User: The target is a bacterial DUF1398 domain-containing protein: MISKNIQRAMLKANHVGAESKGFPYLAECLRQEGIVKNIWHLPSGDSFYFSETGSLVNPGNPLIGRVGPCPDFDQIALVQNIRANQAGKISFSEFLASLWKAGIIRYEVDFTTRQMSYFGAFDQVYQESYPSVAIDVSSTESF

The starting binder is a nanobody: QVQLQESGGGLVQAGGSLRLSCAASGNTYRIFAIGWYRQAPGKEREFVAAIFSPGFKIYADSVKGRFTISRDNAKNTVYLQMNSLKPEDTAVYYCASSKKKYWGQGTQVTVSS

Modelled complex:
Amino acid sequence: MISKNIQRAMLKANHVGAESKGFPYLAECLRQEGIVKNIWHLPSGDSFYFSETGSLVNPGNPLIGRVGPCPDFDQIALVQNIRANQAGKISFSEFLASLWKAGIIRYEVDFTTRQMSYFGAFDQVYQESYPSVAIDVSSTESF
Amino acid sequence: QVQLQESGGGLVQAGGSLRLSCAASGNTYRIFAIGWYRQAPGKEREFVAAIFSPGFKIYADSVKGRFTISRDNAKNTVYLQMNSLKPEDTAVYYCASSKKKYWGQGTQVTVSS
């Protein structure tokens, strides 16, 4: 059930042009399909999606060939990488790798409050919000 | 601009397997989805499978359970593993970017009885 909701959200995001319009549009598509939270674990790249009807784990792809100790938390690099991702200057997989390099072990998206939270290994936290957007087009069933 | 190149097609007997590759180059950093389509002689191009940036996948009903789409982010390459091939899978296979803006040249898959 939740997997079908996520599928509809991805098709809708593709249709409305989230590729060029950015993360707020993907996030709103997920919210409209009942997804309330998304969590990404690093460096594995595993992600979790939550709704009132259940949760789903999406196993990650390897981000790096060899995993060392967690790098030091670097808020300046983190913010720079967030802005590069928002500007479309790096891919999502490059973004995830950059979070790990900045000392991030987990990040969370709350689709209800539109808050992003980035966590380091030693209780470090950086938070920011993303803007609301309007999407009024039903998802398509085809790619 | 993005360039897509398919490879891995060929001739295979029914029941066999092939793996197709779709290598992406150029400004690939914003690609939200890569999909596979196929076109048999005299037929319209039809959807086969797609993978989205967060890793979610969709399949046409005709290939569910037999085909698997996957991605290697380090190589900017999407794969289509095709198992239990049937003669009706014979077609030119194309990869395409999200919203079908960019297409590859196609790779022929021929499944003999």

How does it sit on the target?

Reply: All structures and binding outcomes here are predictions from modelled complexes, not measurements. Numbering runs sequentially along each chain, without an antibody scheme.

In the binder's CDR1, Tyr29 lies along the target's Gly88–Ser91 loop, and Arg30 hydrogen-bonds to the target backbone at Ser20 and Ala87. Binder Phe32 nestles among target Met10, Ala13, Asn14, Glu19 and Leu26.

In CDR2, Phe52, Pro54 and Phe56 gather around target Met10, with Pro54 also meeting target Trp40. Ser98 in CDR3 hydrogen-bonds to target Glu19, while framework Tyr37 and Phe47 rest against the target's terminal Phe143.

User: With this as the baseline, would the Tyr29→Asn + Lys100→Trp variant be a stronger or a weaker candidate for binding?

Reply: Stronger, by prediction, so both substitutions enter the baseline. Where Tyr29 only lay against the target loop, Asn29 hydrogen-bonds to the backbone of Gly88 and Lys89 while still touching Ile90 and Ser91. A small amide suits exposed backbone groups.

Binder position 100 stays marginal, grazing target Phe143 as lysine and Asn14 as tryptophan. Elsewhere, the binder gains contacts with target Leu11, Asn14 and Gln86 and loses some with Phe143. This comparison cannot credit either substitution alone.

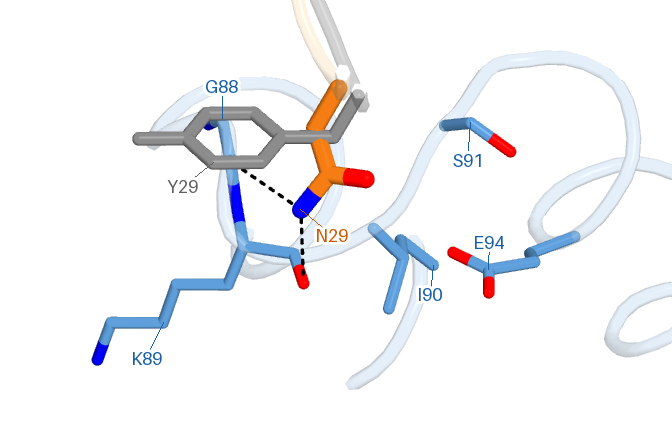
Tyr29→Asn beside target Gly88–Ser91, with the old side chain gray, the new one orange and target residues blue. Only one of the repeated predictions is pictured each time, with dashes for its possible hydrogen bonds; only those that persist from model to model count as bonds in the text.

User: Is Asn29→Leu expected to increase affinity for the target?

Reply: No; a decrease is expected, and Asn29 stays. Leucine is similar in size, but its side chain cannot hydrogen-bond. The bonds to target Gly88 and Lys89 disappear, leaving only contact with Ser91, which suggests that hydrocarbon is a poorer match for this loop.

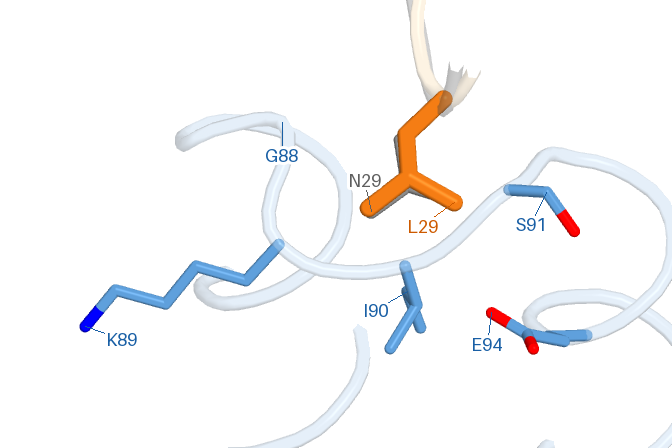
Asn29→Leu with target Gly88–Ser91 and Glu94.

User: In which direction does Phe56→Leu push binding?

Reply: Nowhere; predicted binding stays put, as does the baseline. Leucine keeps the ring's contacts with target Ile6, Met10, Tyr49 and Asn58, missing only the target's own Leu56. This largely hydrophobic patch apparently does not require an aromatic partner.

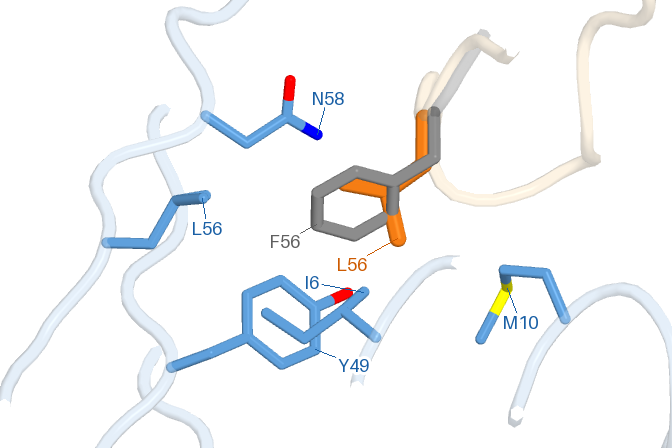
Phe56→Leu among target Ile6, Met10, Tyr49, Leu56 and Asn58.

User: Is binding lost with Phe56→Ser?

Reply: No, it is predicted to be preserved, though the baseline keeps Phe56. Small, polar serine reaches only target Met10, and hydrogen bonds from binder Asn29 to target Gly88 and binder Pro54 to target Asn58 also go. The contacts do not explain why this costs so little.

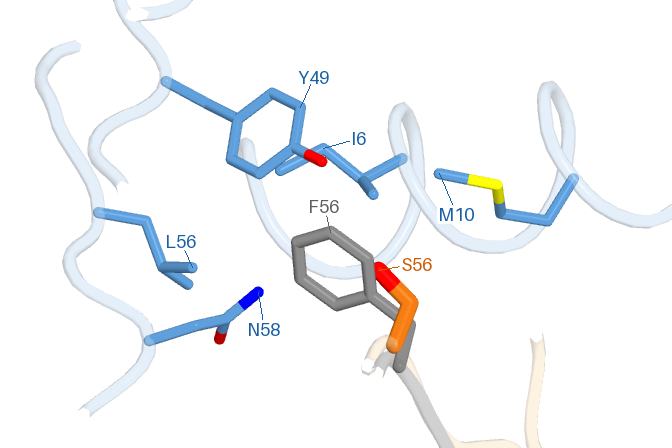
Phe56→Ser with target Ile6, Met10 and Tyr49.

User: How does Lys57→Tyr alter the way the binder recognises the target?

Reply: Modelled recognition is essentially unchanged, so the substitution is not kept. Both side chains merely brush target Gln7, which may be why trading a charge for a ring matters little. Binder Gly55 gains a backbone hydrogen bond to target Asn58, and binder Lys99 meets target His15, without evident benefit.

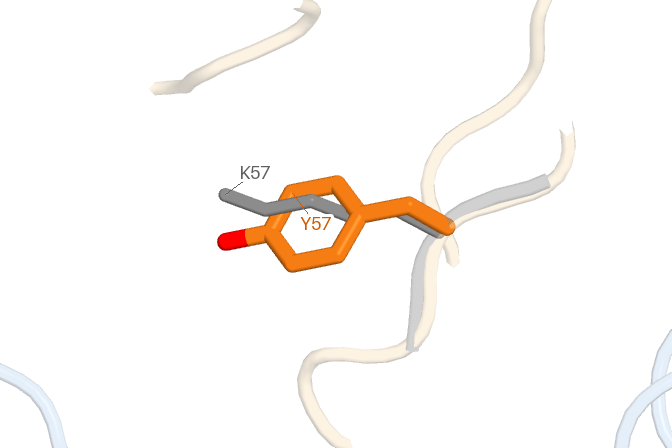
Lys57→Tyr, with no target residue near enough to be drawn.

User: Would Phe32→Met make a stronger or a weaker candidate?

Reply: Weaker, the prediction says, so Phe32 remains. Methionine still touches target Ala13, Asn14 and Glu19 and keeps the backbone hydrogen bond to Glu19, but no longer reaches Met10 or Leu26. A flexible chain may settle here less well than a rigid ring, though that does not make the lost contacts indispensable.

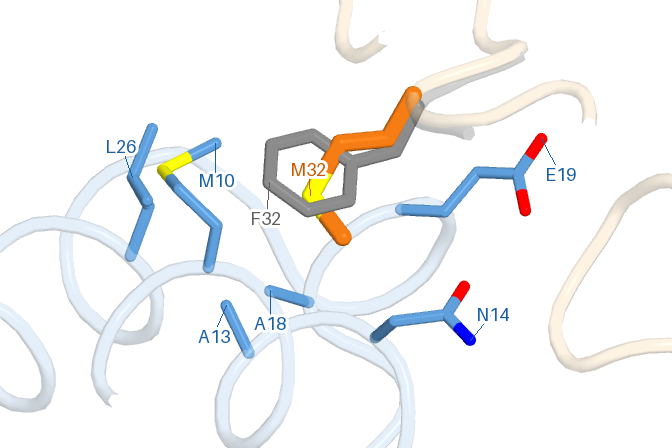
Phe32→Met among target Met10, Ala13, Asn14, Glu19 and Leu26.

User: Is Asn29→Tyr + Arg30→Gly expected to raise affinity?

Reply: No; a drop is expected, and the baseline stands. Tyr29 gives up the hydrogen bonds to the target loop and rests only on Ile90. Arg30 had bonded to the backbone of target Gln86 and Ala87 and leaned on Gly88, whereas glycine just skims Glu19. Both substitutions remove polar links to the same region, so their shares cannot be separated here.

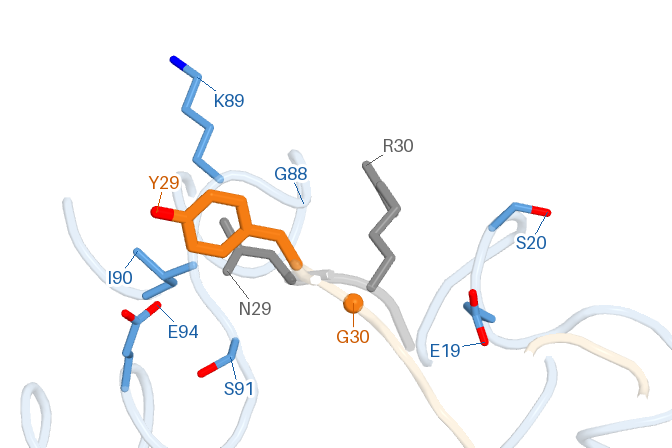
Asn29→Tyr + Arg30→Gly with target Glu19, Ser20 and Gly88–Ser91.

User: Which way does Pro54→Gly move binding?

Reply: Neither way, as computed, and Pro54 is retained. Proline sits against target Met10 and Trp40, with a backbone hydrogen bond to Asn58. Glycine only grazes target Trp40, Asn58 and Phe92, and binder Asn29 loses its bond to target Gly88. Leaving this space underfilled seems tolerable.

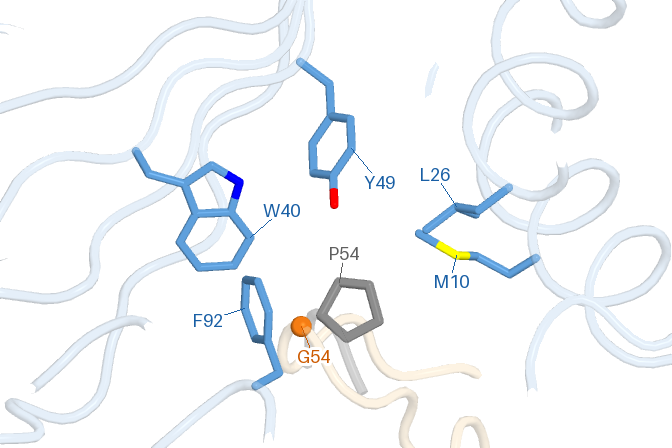
Pro54→Gly with target Met10, Trp40 and Phe92.

User: Is binding lost with Pro54→Trp?

Reply: Yes, predicted binding declines sharply, and the variant is dropped. Locally it looks attractive: tryptophan keeps target Met10 and Trp40, adds Leu26 and Phe92, and hydrogen-bonds to Tyr49. Binder Asp61 even gains a salt bridge with target Lys4.

However, the backbone bond to target Asn58 goes, and binder Asn29 loses its hold on target Gly88, Lys89 and Ile90. The bulky indole may fit only by shifting the binder out of place.

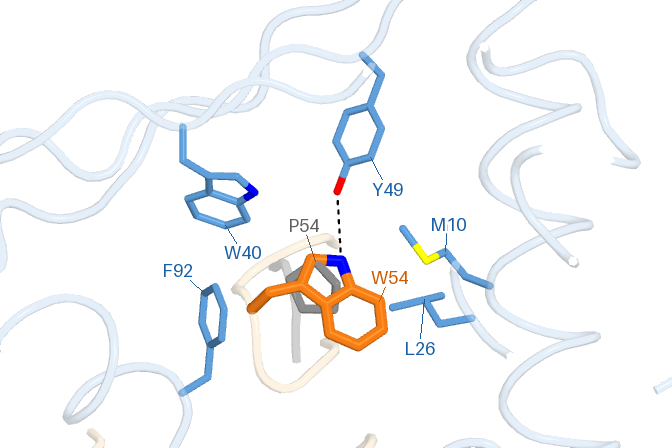
Pro54→Trp among target Met10, Leu26, Trp40, Tyr49 and Phe92.

User: How does Asn29→Tyr + Lys99→Gly affect recognition?

Reply: Predicted recognition is about the same, and neither substitution is adopted. Tyr29 lies against target Lys89 and Ile90 without asparagine's hydrogen bonds. In CDR3, Gly99 loses lysine's contact with target Gly17 but keeps the backbone bond to Asn14, which needs no side chain. Binder Arg30 gains bonds to the backbone of target Glu19 and Ser20, possibly offsetting the losses.

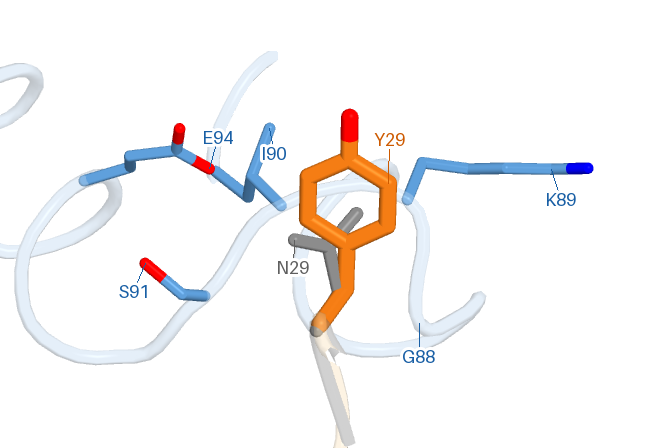
Asn29→Tyr beside target Gly88–Ser91 and Glu94.

User: Would Phe32→Leu + Lys99→Gly be a stronger or a weaker candidate?

Reply: Neither; it is predicted to be equivalent, leaving the baseline as it is. Leu32 touches target Ala13 and Asn14 and keeps the backbone bond to Glu19, but loses the ring's packing against Met10, Glu19 and Leu26. Gly99 again holds target Asn14 through its backbone.

Methionine at 32 lost similar contacts and fared worse, a difference the contacts do not explain. Leucine may fit better, or Gly99 may compensate.

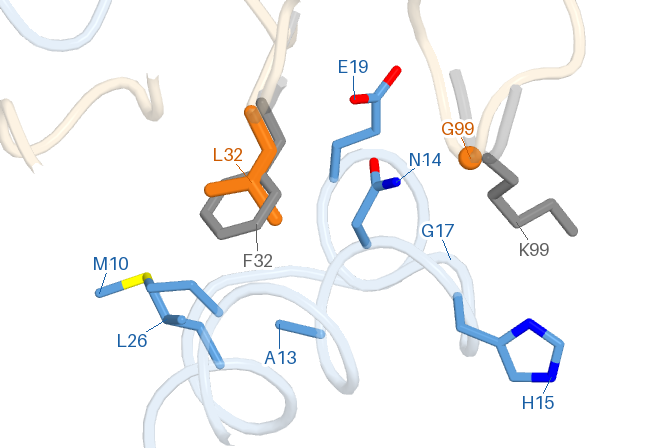
Phe32→Leu + Lys99→Gly with target Met10, Ala13, Asn14, Gly17 and Glu19.

User: Is Asn29→Tyr alone expected to increase affinity?

Reply: No; a decrease is expected, so Asn29 stays. Tyrosine makes only glancing contact with target Gly88–Ser91, without the hydrogen bonds, although binder Lys99 picks up target His15. Because binder Trp100 is still present, this reversal isolates a predicted benefit of asparagine over tyrosine. It also suggests that Gly99 cushioned the same substitution earlier.

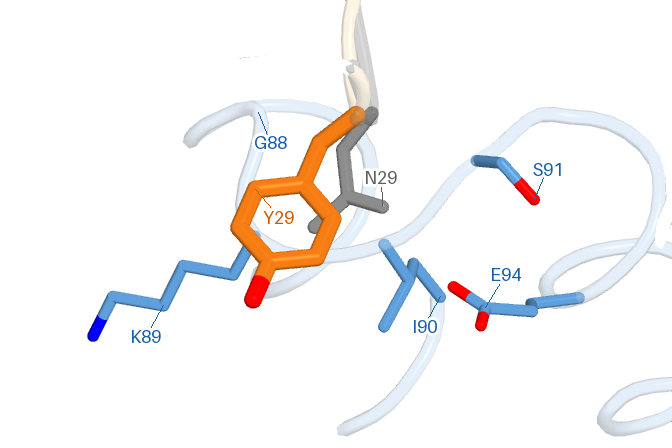
Asn29→Tyr with target Gly88, Lys89, Ile90 and Ser91.

User: In which direction does Phe56→Ile push binding?

Reply: Upward, by prediction, and Ile56 joins the baseline. It keeps contact with target Ile6, Met10, Tyr49 and Asn58 and drops target Leu56. Leucine had the same partners without a gain, so the contacts alone do not account for this. Isoleucine branches closer to the backbone, which might steady CDR2 or fit the patch more snugly.

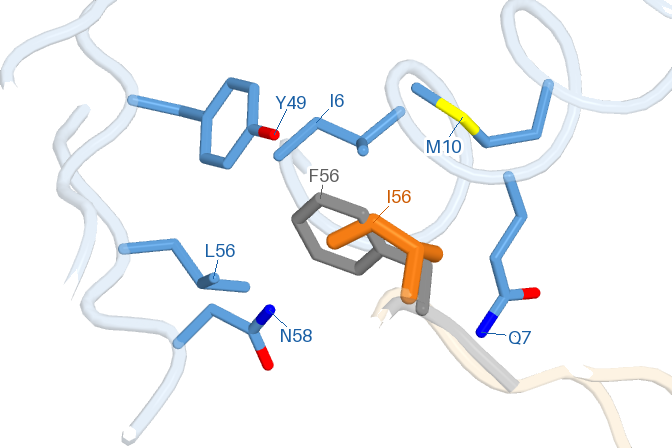
Phe56→Ile among target Ile6, Met10, Tyr49 and Asn58.

User: Is binding lost with Arg30→Lys?

Reply: No, modelled binding holds, and the baseline keeps arginine. Lysine still lies against target Gly88 but lacks the hydrogen bond to the Ala87 backbone. That bond appears dispensable, at least when a long, positive side chain remains.

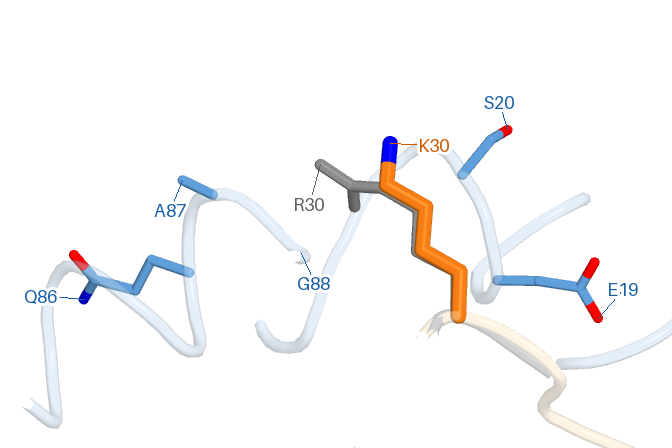
Arg30→Lys with target Gln86, Ala87 and Gly88.

User: How does Arg30→Ser + Phe52→Asn alter recognition?

Reply: Predicted recognition worsens greatly, and the pair is discarded. In the baseline, Arg30 engages target Ala87 and Gly88, and Phe52 covers target Met10. The variant cannot be placed reliably on the target, so its contacts are unknown. Serine lacks arginine's reach, and asparagine is a polar substitute for a hydrophobic ring; either or both could be responsible.

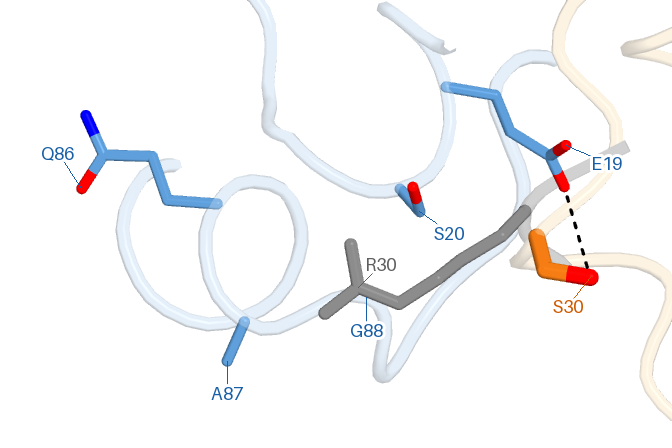
Arg30→Ser with target Glu19, Ser20 and Gln86–Gly88.

User: Would Phe52→Tyr + Pro54→Phe be a stronger or a weaker candidate?

Reply: Far weaker, according to the prediction, so neither is kept. Both original residues touch target Met10, and Pro54 also meets target Trp40, but no trustworthy arrangement emerges for their replacements. Crowding at 54 would agree with the tryptophan result, though the added hydroxyl at 52 could also matter.

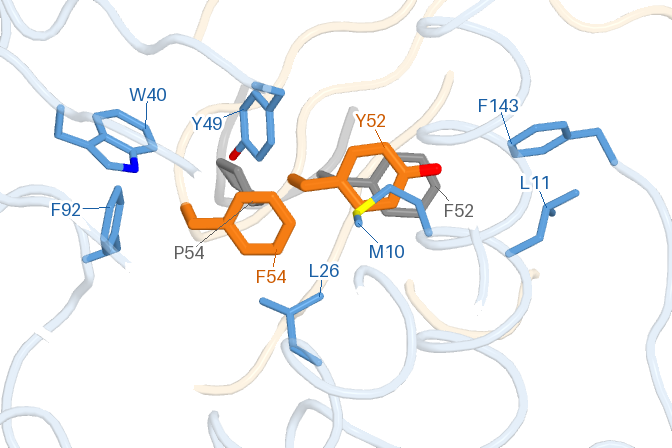
Phe52→Tyr + Pro54→Phe with target Met10, Trp40, Phe92 and Phe143.

User: Is Asn29→Gly + Ser53→Asp expected to raise affinity?

Reply: No; a large decrease is expected, and the baseline is unchanged. Gly29 has no lasting contact where asparagine held target Lys89–Ser91. Asp53 presses against target Phe92, which serine hardly reached, putting a negative charge beside a hydrophobic ring.

Binder Arg30 moves from target Ala87 and Gly88 to Asn85 and Phe92, and binder Pro54 trades target Met10 for Phe92. The interface seems to slip, but neither substitution is isolated.

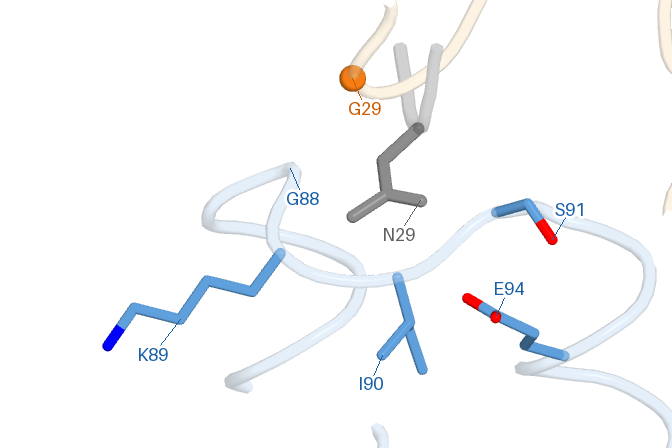
Asn29→Gly beside target Gly88–Ser91 and Glu94.

User: Which way does Pro54→Leu + Gly55→Lys push binding?

Reply: Steeply downward, as predicted, so the pair is not kept. Leu54 retains target Trp40 but leaves Met10 for Leu26 and Phe92. The backbone bond to target Asn58 passes to binder position 55, previously barely in contact. Binder Ile56 loses target Asn58, while binder Asn73 gains a hydrogen bond to target Ser93. Bulk at 54 is again a plausible cause, although losing glycine's flexibility could also strain the loop.

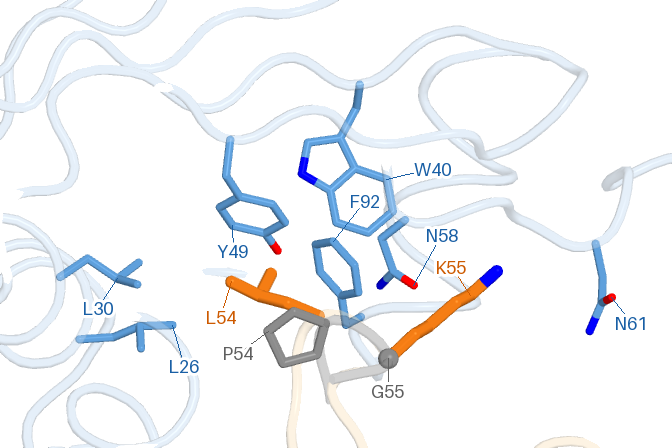
Pro54→Leu + Gly55→Lys with target Leu26, Trp40, Asn58 and Phe92.

User: Which design comes out best overall?

Reply: The one carrying Tyr29→Asn + Phe56→Ile + Lys100→Trp. It is predicted to bind far better than the starting design, with a confidently modelled interface.

Its sequence is: QVQLQESGGGLVQAGGSLRLSCAASGNTNRIFAIGWYRQAPGKEREFVAAIFSPGIKIYADSVKGRFTISRDNAKNTVYLQMNSLKPEDTAVYYCASSKWKYWGQGTQVTVSS

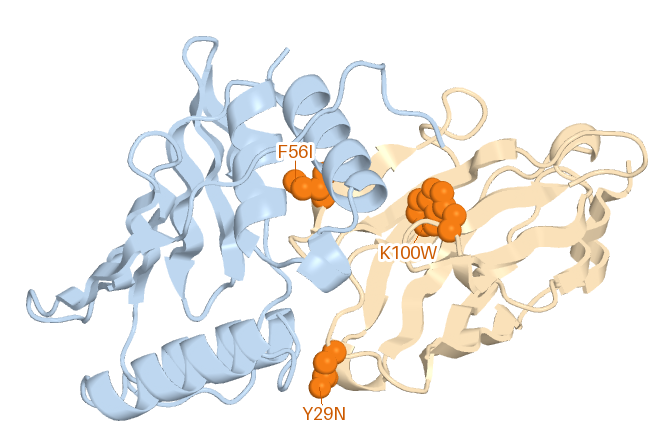
The whole final complex, with the target pale blue, the binder pale orange and side chains that differ from the start as orange spheres.

User: What does this target want from a binder?

Reply: The predictions favor polar contacts along target Ala87–Ser91 and compact hydrophobic packing around target Met10. On the polar side, binder position 29 does best with asparagine, which can bond to the loop's backbone, and position 30 accepts arginine or lysine.

Around target Met10, they favor binder Phe32, Phe52, Pro54 and Ile56, although Phe52 is never varied alone. Glycine also serves at 54, and 56 tolerates several side chains, with only isoleucine bringing a gain. Binder Ser98 and the backbone at 99 add hydrogen bonds to target Glu19 and Asn14, and framework aromatics cover target Phe143. Binder Trp100 has no demonstrated role of its own.

The predictions disfavor leucine or tyrosine alone at binder position 29, methionine at 32 and, above all, a larger side chain at 54. Pairs that shorten Arg30 to glycine or serine, or combine Gly29 with Asp53, also fare poorly. Extra local contacts seem worth little if they pull the rest of the binder off its site.